# A nanobody against a Vibrionaceae nickel transport protein

## The starting interface

The starting design was a 125-residue nanobody modelled against a nickel transport protein from Vibrionaceae, or possibly one domain of it. All structures and outcomes here came from calculations on the interface, and none was measured in an experiment.

Target sequence: MKTTLTALSLILASMTATAMPSHNLDVSVHVNDGSATVKVFRDGTPIEGATVTANKFSAVTNDEGSTFYNLVSQRSQYVEFTVTDNEGNSQSVKRFITGER

Starting nanobody: EVQLLESGGGLVQPGGSLRLSCAASGRTSSIYAMGWFRQAPGKGREFVATIIWSVGITYYGDSVKGRFTISRDNSKNTAYLQMNSLRAEDTAVYYCAAPSSGDFLFDLPESYDYWGQGTQVTVSS

Residues are numbered sequentially along each chain, without an antibody numbering scheme.

The nanobody lay mainly across the target's strands. In CDR2, I52 rested on target F68, S54 hydrogen-bonded to target S35, and I57 covered target T37, S66, T67 and F68. The backbone of binder T58 bonded to target N62, while binder Y59 lay against target N62 and F68 and bonded to T67 and the V60 backbone.

In CDR3, the G102 backbone bonded to target N70, F104 leaned on target F68, and F106 on target V60. Framework K65 formed a salt bridge with target E48. Each round mutated the nanobody and was compared with the baseline, the best design up to that point.

## CDR2 and CDR3 around target S35, F68 and N70

Round 1 combined S54P and G102N, at the residues hydrogen-bonded to target S35 and N70, respectively. Predicted binding was reduced, and the starting design stayed as the baseline. The variant had no reliable pose. Both mutations restrict the backbone, which may not have suited this arrangement of the loops.

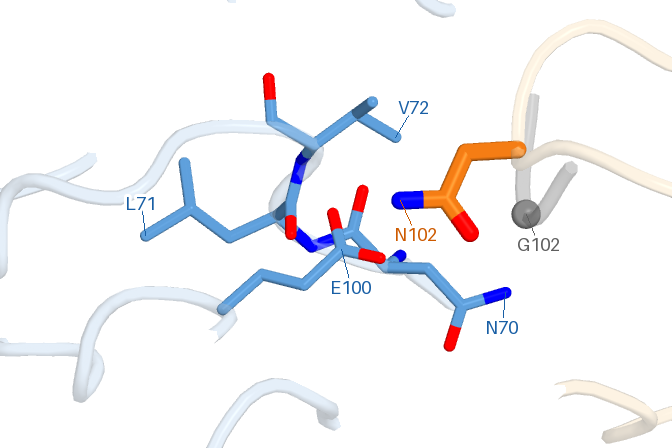
G102N overlaid on the earlier pose near target N70, L71, V72 and E100, with the old side chain gray, the new one orange and target residues blue. These views use one predicted model apiece and draw its polar contacts as dashes; the discussion ignores those that don't recur across predictions.

Round 2 paired S54P with L108K. S54 bonded to target S35, whereas L108 in CDR3 had no lasting contact. The modelled interaction got weaker, and the pair was dropped. Again the placement was uncertain. Proline at 54 was common to both rounds and seemed poorly accommodated in the starting design, though it was not tested alone.

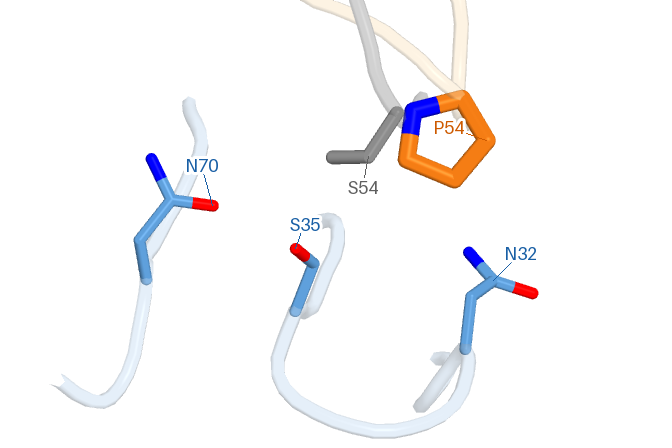
S54P overlaid on the earlier pose near target N32, S35 and N70.

Round 3 tried I52S with L108K, changing a residue that lay on target F68 and one without a steady partner. The pair was predicted to improve binding and became the baseline. S52 still touched F68, and K108 made no consistent contact. A smaller residue at 52 may have eased crowding, but the contacts did not explain the gain or separate the two mutations.

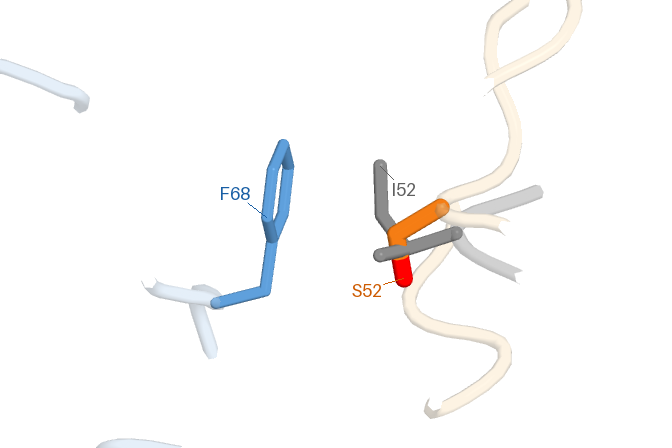
I52S beside target F68.

Round 4 introduced Y32V in CDR1 and V55L in CDR2. Binder Y32 lay against target N70 and hydrogen-bonded to target E100, while V55 grazed target S35, A36, T37 and F68. Predicted binding fell sharply, so neither was kept. No dependable pose emerged. Losing the tyrosine's ring and hydroxyl could have been responsible, as could the longer side chain at 55.

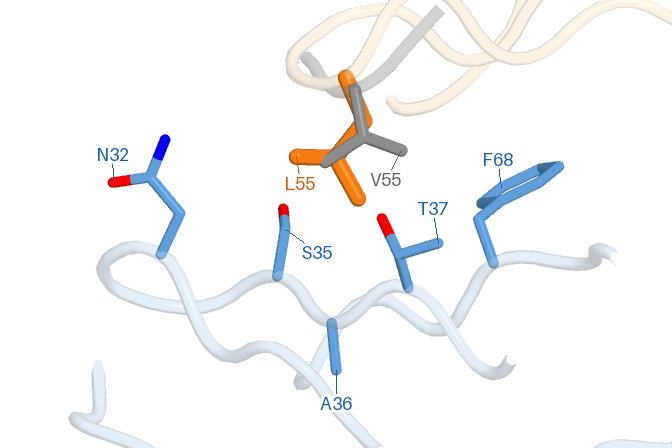
V55L near target N32, S35, A36, T37 and F68.

In round 5, S52G and D103N replaced the serine on target F68 and an aspartate that brushed target F57 and V72. The combination was computed to be strongly unfavorable and was discarded. The model could not place it with confidence. Glycine may have removed useful contact or loosened CDR2, although the asparagine's share was unknown.

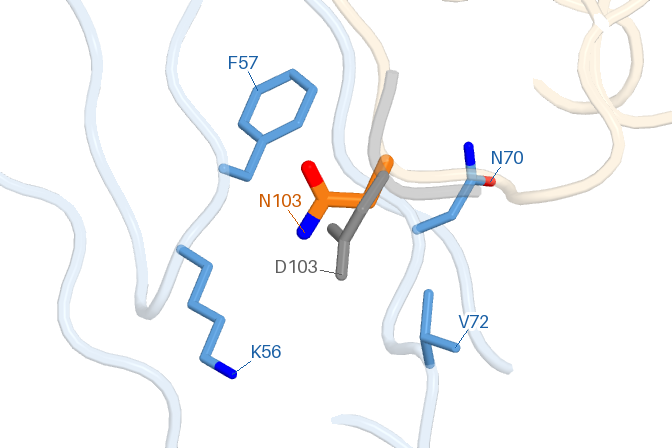
D103N overlaid on the earlier pose near target K56, F57, N70 and V72.

Round 6 tested S54G alone, removing the side chain that bonded to target S35. The modelled interaction got much weaker, and the baseline was unchanged. There was no trustworthy pose. Glycine offers no side chain to S35 and adds flexibility, either of which might have unsettled the loop.

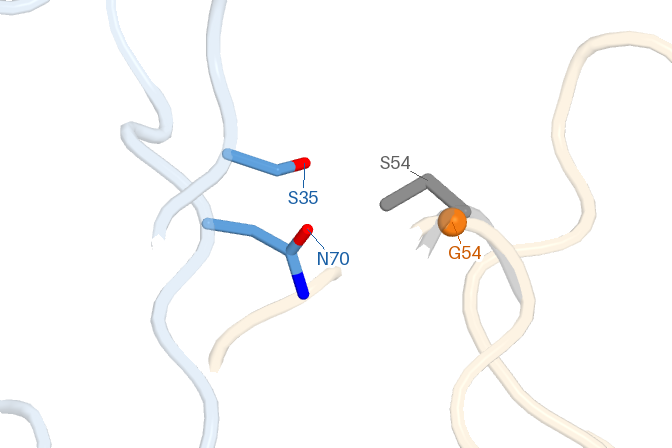
S54G overlaid on the earlier pose near target S35 and N70.

## Along the target's strands, from F57 to N70

Round 7 made I57L and Y59L. Binder I57 covered target T37, S66, T67 and F68. Y59 lay against target N62, T67 and F68, with hydrogen bonds to T67 and the V60 backbone. The pair was predicted to impair binding severely and was set aside. Its pose was unresolved. Leucine branches differently from isoleucine and lacks tyrosine's ring and hydroxyl, so both shape and polar contacts may have suffered.

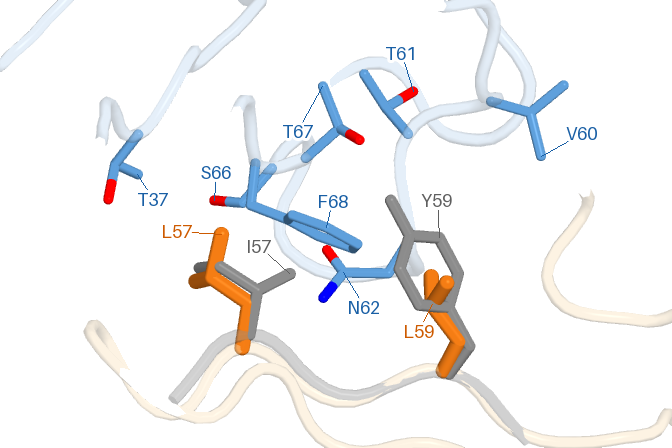
I57L and Y59L overlaid on the earlier pose near target T37, V60, T61, N62, S66, T67 and F68.

Round 8 brought G102H and F106K into CDR3. G102 now only skimmed target F57, N70 and V72, and F106 rested on target V60. Predicted binding was greatly reduced, and both were left behind. No reliable pose was found. A charged lysine is a poor match for valine, and histidine may have been too bulky, but the effects could not be separated.

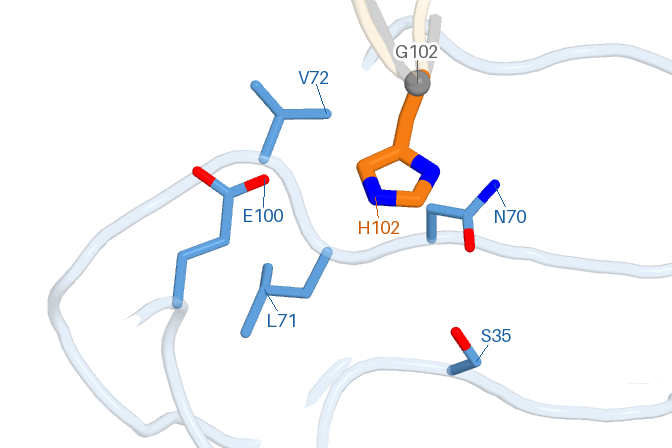
G102H overlaid on the earlier pose near target S35, N70, L71, V72 and E100.

Round 9 made the single mutation D103V, at the aspartate lightly touching target F57 and V72. The modelled interaction got much stronger, and this design became the baseline. V103 itself only grazed target S58, but contacts shifted elsewhere. Binder Y32 gained packing on target F57 and F68 and lost its bond to target E100, and S54 gained a bond to target N70. Binder I57 lost its packing on target T37, and Y59 its packing on T67.

The benefit therefore appeared indirect. Valine carries no charge to desolvate and favors an extended backbone, which may have helped CDR3 settle along the target's strand. Asparagine had also removed the charge in round 5, but S52G clouded that comparison.

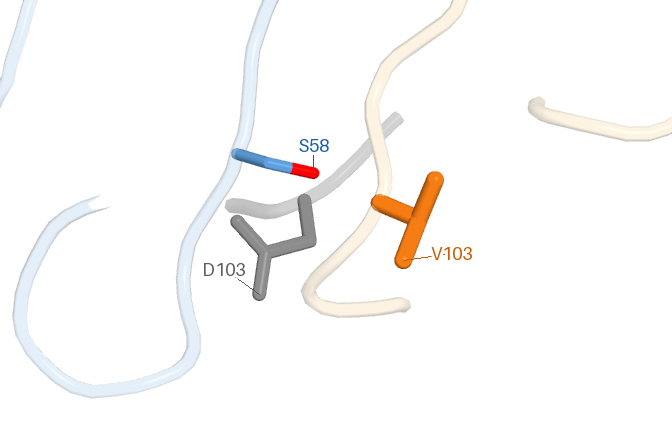
D103V near target S58, with the old binder overlaid on the new pose.

Round 10 tested F104M. The phenylalanine lay on target A59 and F68, and its backbone bonded to that of target S58. The mutation was computed to be unfavorable, so F104 stayed. Methionine kept the backbone bond but packed against target F57 instead. The bonds from binder S54 to target N70 and from G102 to the S58 backbone also disappeared. The flat ring probably fitted against A59 and F68 in a way that steadied its neighbors.

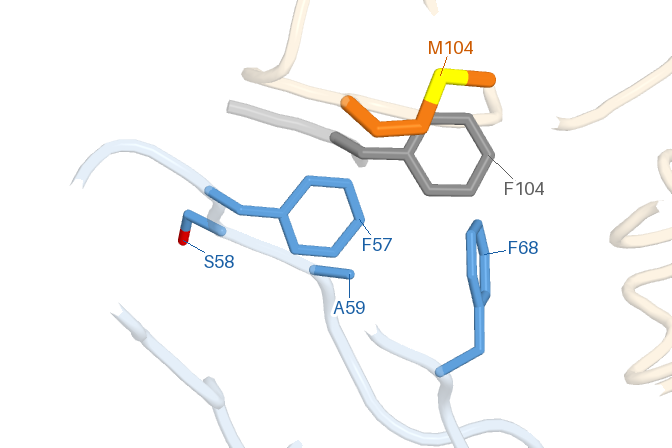
F104M among target F57, S58, A59 and F68.

Round 11 combined T58H and F106Y. Binder T58 bonded through its backbone to target N62, and F106 lay on target V60. Predicted binding was reduced, and neither mutation was carried forward. Both contacts survived, but S54 lost its bond to target N70. That hinted at a shift in the pose, though the local contacts offered no clear explanation.

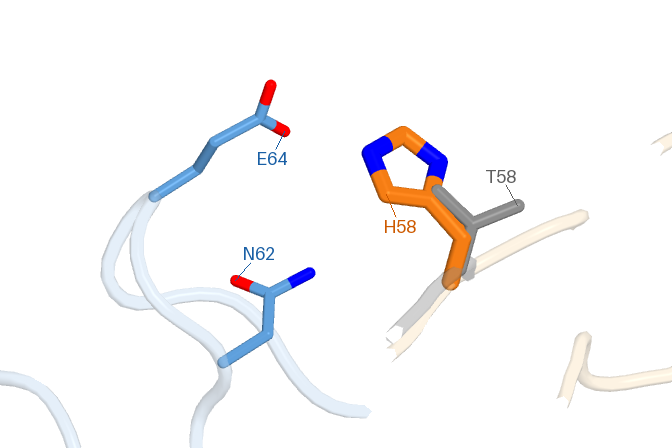
T58H near target N62 and E64.

In round 12, I57S replaced the isoleucine spanning target S66, T67 and F68. It was predicted to impair binding heavily and was not retained. The variant could not be placed reliably. Serine was probably too small and polar to cover this stretch of strand.

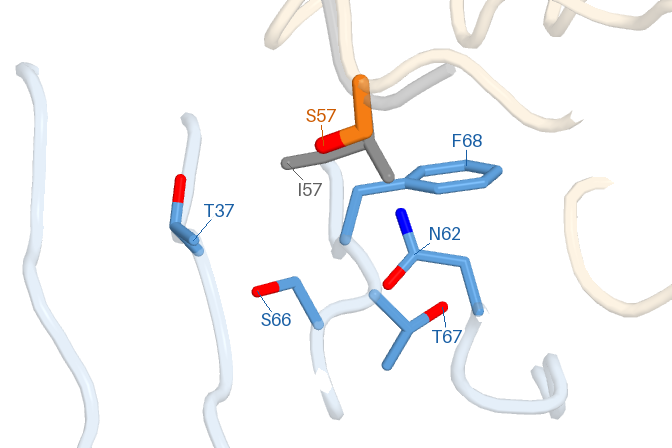
I57S overlaid on the earlier pose near target T37, N62, S66, T67 and F68.

Round 13 tried L105D, at a CDR3 leucine in only light contact with target V60. The modelled interaction weakened greatly, leaving the baseline in place. No convincing pose remained. A charge near V60 may have been costly, or the leucine may have supported the loop's own shape.

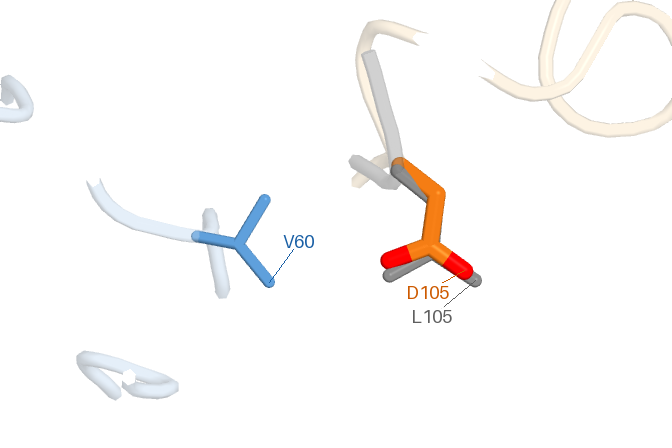
L105D overlaid on the earlier pose near target V60.

Round 14 put I57Y at the isoleucine covering target S66, T67 and F68. This was computed to be highly unfavorable, and isoleucine stayed. The pose was again uncertain. Since both a smaller and a larger residue had fared badly, the site seemed to favor isoleucine's compact, branched shape.

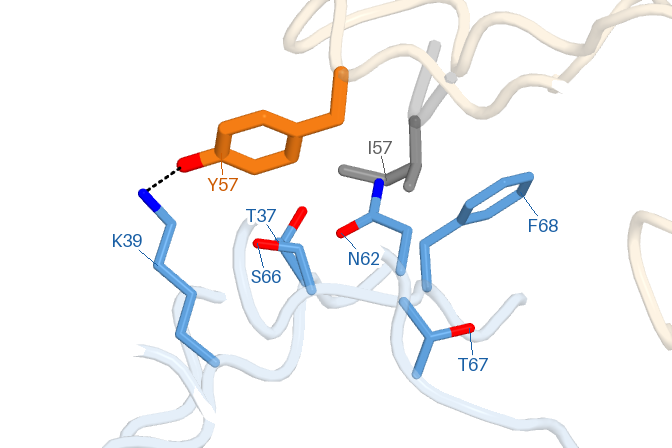
I57Y near target T37, K39, N62, S66, T67 and F68.

## The CDR2 loop and its CDR3 neighbors

Round 15 paired V55S with Y59F. V55 brushed target S35, A36, T37 and F68, while Y59 lay on target N62 and bonded to T67 and the V60 backbone. Predicted binding dropped steeply, and the pair was discarded.

Binder S55 grazed target T37 and F68, and F59 packed on T67 and F68 without the tyrosine's hydrogen bonds. Binder Y32 moved from target F57 to N70, S54 lost its bond to N70, and I57 lost its packing on F68. New contacts from V103 to target K56 and from L105 to target S58 did not compensate. The missing hydroxyl at 59 was a plausible cause, but V55S may have contributed.

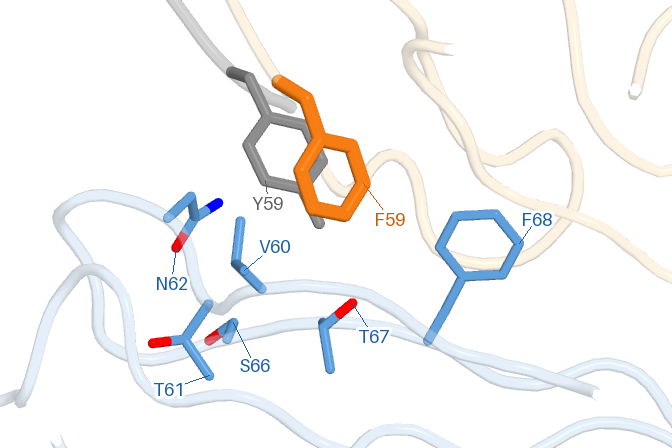
Y59F near target V60, T61, N62, S66, T67 and F68.

Round 16 applied S54P and G102N to the baseline carrying I52S, D103V and L108K. Here S54 bonded to target S35 and N70, and the G102 backbone bonded to that of target S58. Predicted binding was improved, and both mutations were kept.

P54 packed on target S35, while N102 retained the backbone bond and added packing on target F57. Binder W53 gained a backbone bond to target N70, and V55 settled onto target F68. The same pair had been unfavorable in round 1, when residue 102 bonded to N70 instead. The intervening mutations may have arranged the loops so that proline and asparagine could fit, though neither could be credited alone.

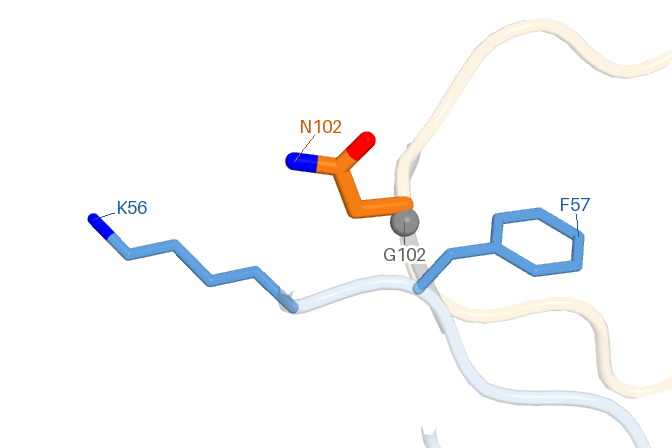
G102N near target K56 and F57.

## The complete interface

The round 16 design was the best overall, carrying I52S, S54P, G102N, D103V and L108K. Its predicted binding was far stronger than that of the starting design, and its interface was modelled with confidence.

Final nanobody: EVQLLESGGGLVQPGGSLRLSCAASGRTSSIYAMGWFRQAPGKGREFVATISWPVGITYYGDSVKGRFTISRDNSKNTAYLQMNSLRAEDTAVYYCAAPSSNVFLFDKPESYDYWGQGTQVTVSS

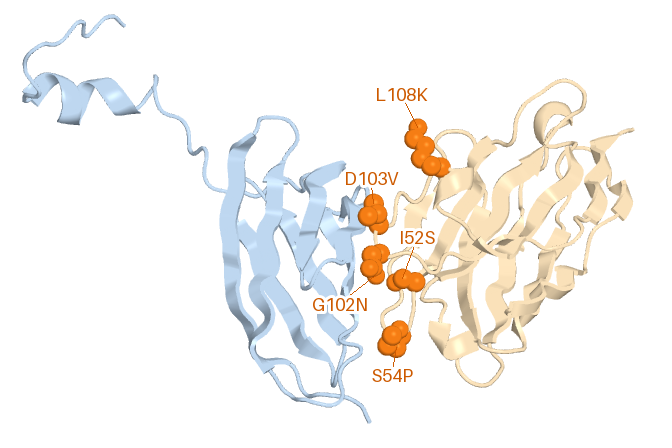
The final complex, with the target pale blue, the nanobody pale orange and the side chains that differ from the start as orange spheres.

## What the predictions favored for this target

The predictions favored a binder that surrounded target F68, here with Y32, S52, V55, I57 and F104, and covered target F57 with Y32 and N102. Position 57 did best with isoleucine and 104 with an aromatic ring. Tyrosine at 59, bonding to target T67 and the V60 backbone, and phenylalanine at 106, resting on V60, were also preferred, although their replacements were tested only in pairs.

Backbone hydrogen bonds tied binder 102 and 104 to target S58, binder 53 to target N70, and binder 58 to target N62. Framework K65 ended in a salt bridge with target D63.

In CDR3, the predictions favored nonpolar residues at 103 and 105 over aspartate, even though both barely reached the target. They disfavored glycine at 54, serine or tyrosine at 57, and methionine at 104. Proline at 54 with asparagine at 102 was favored only once I52S, D103V and L108K were present, so the value of that pair depended on the loops around it.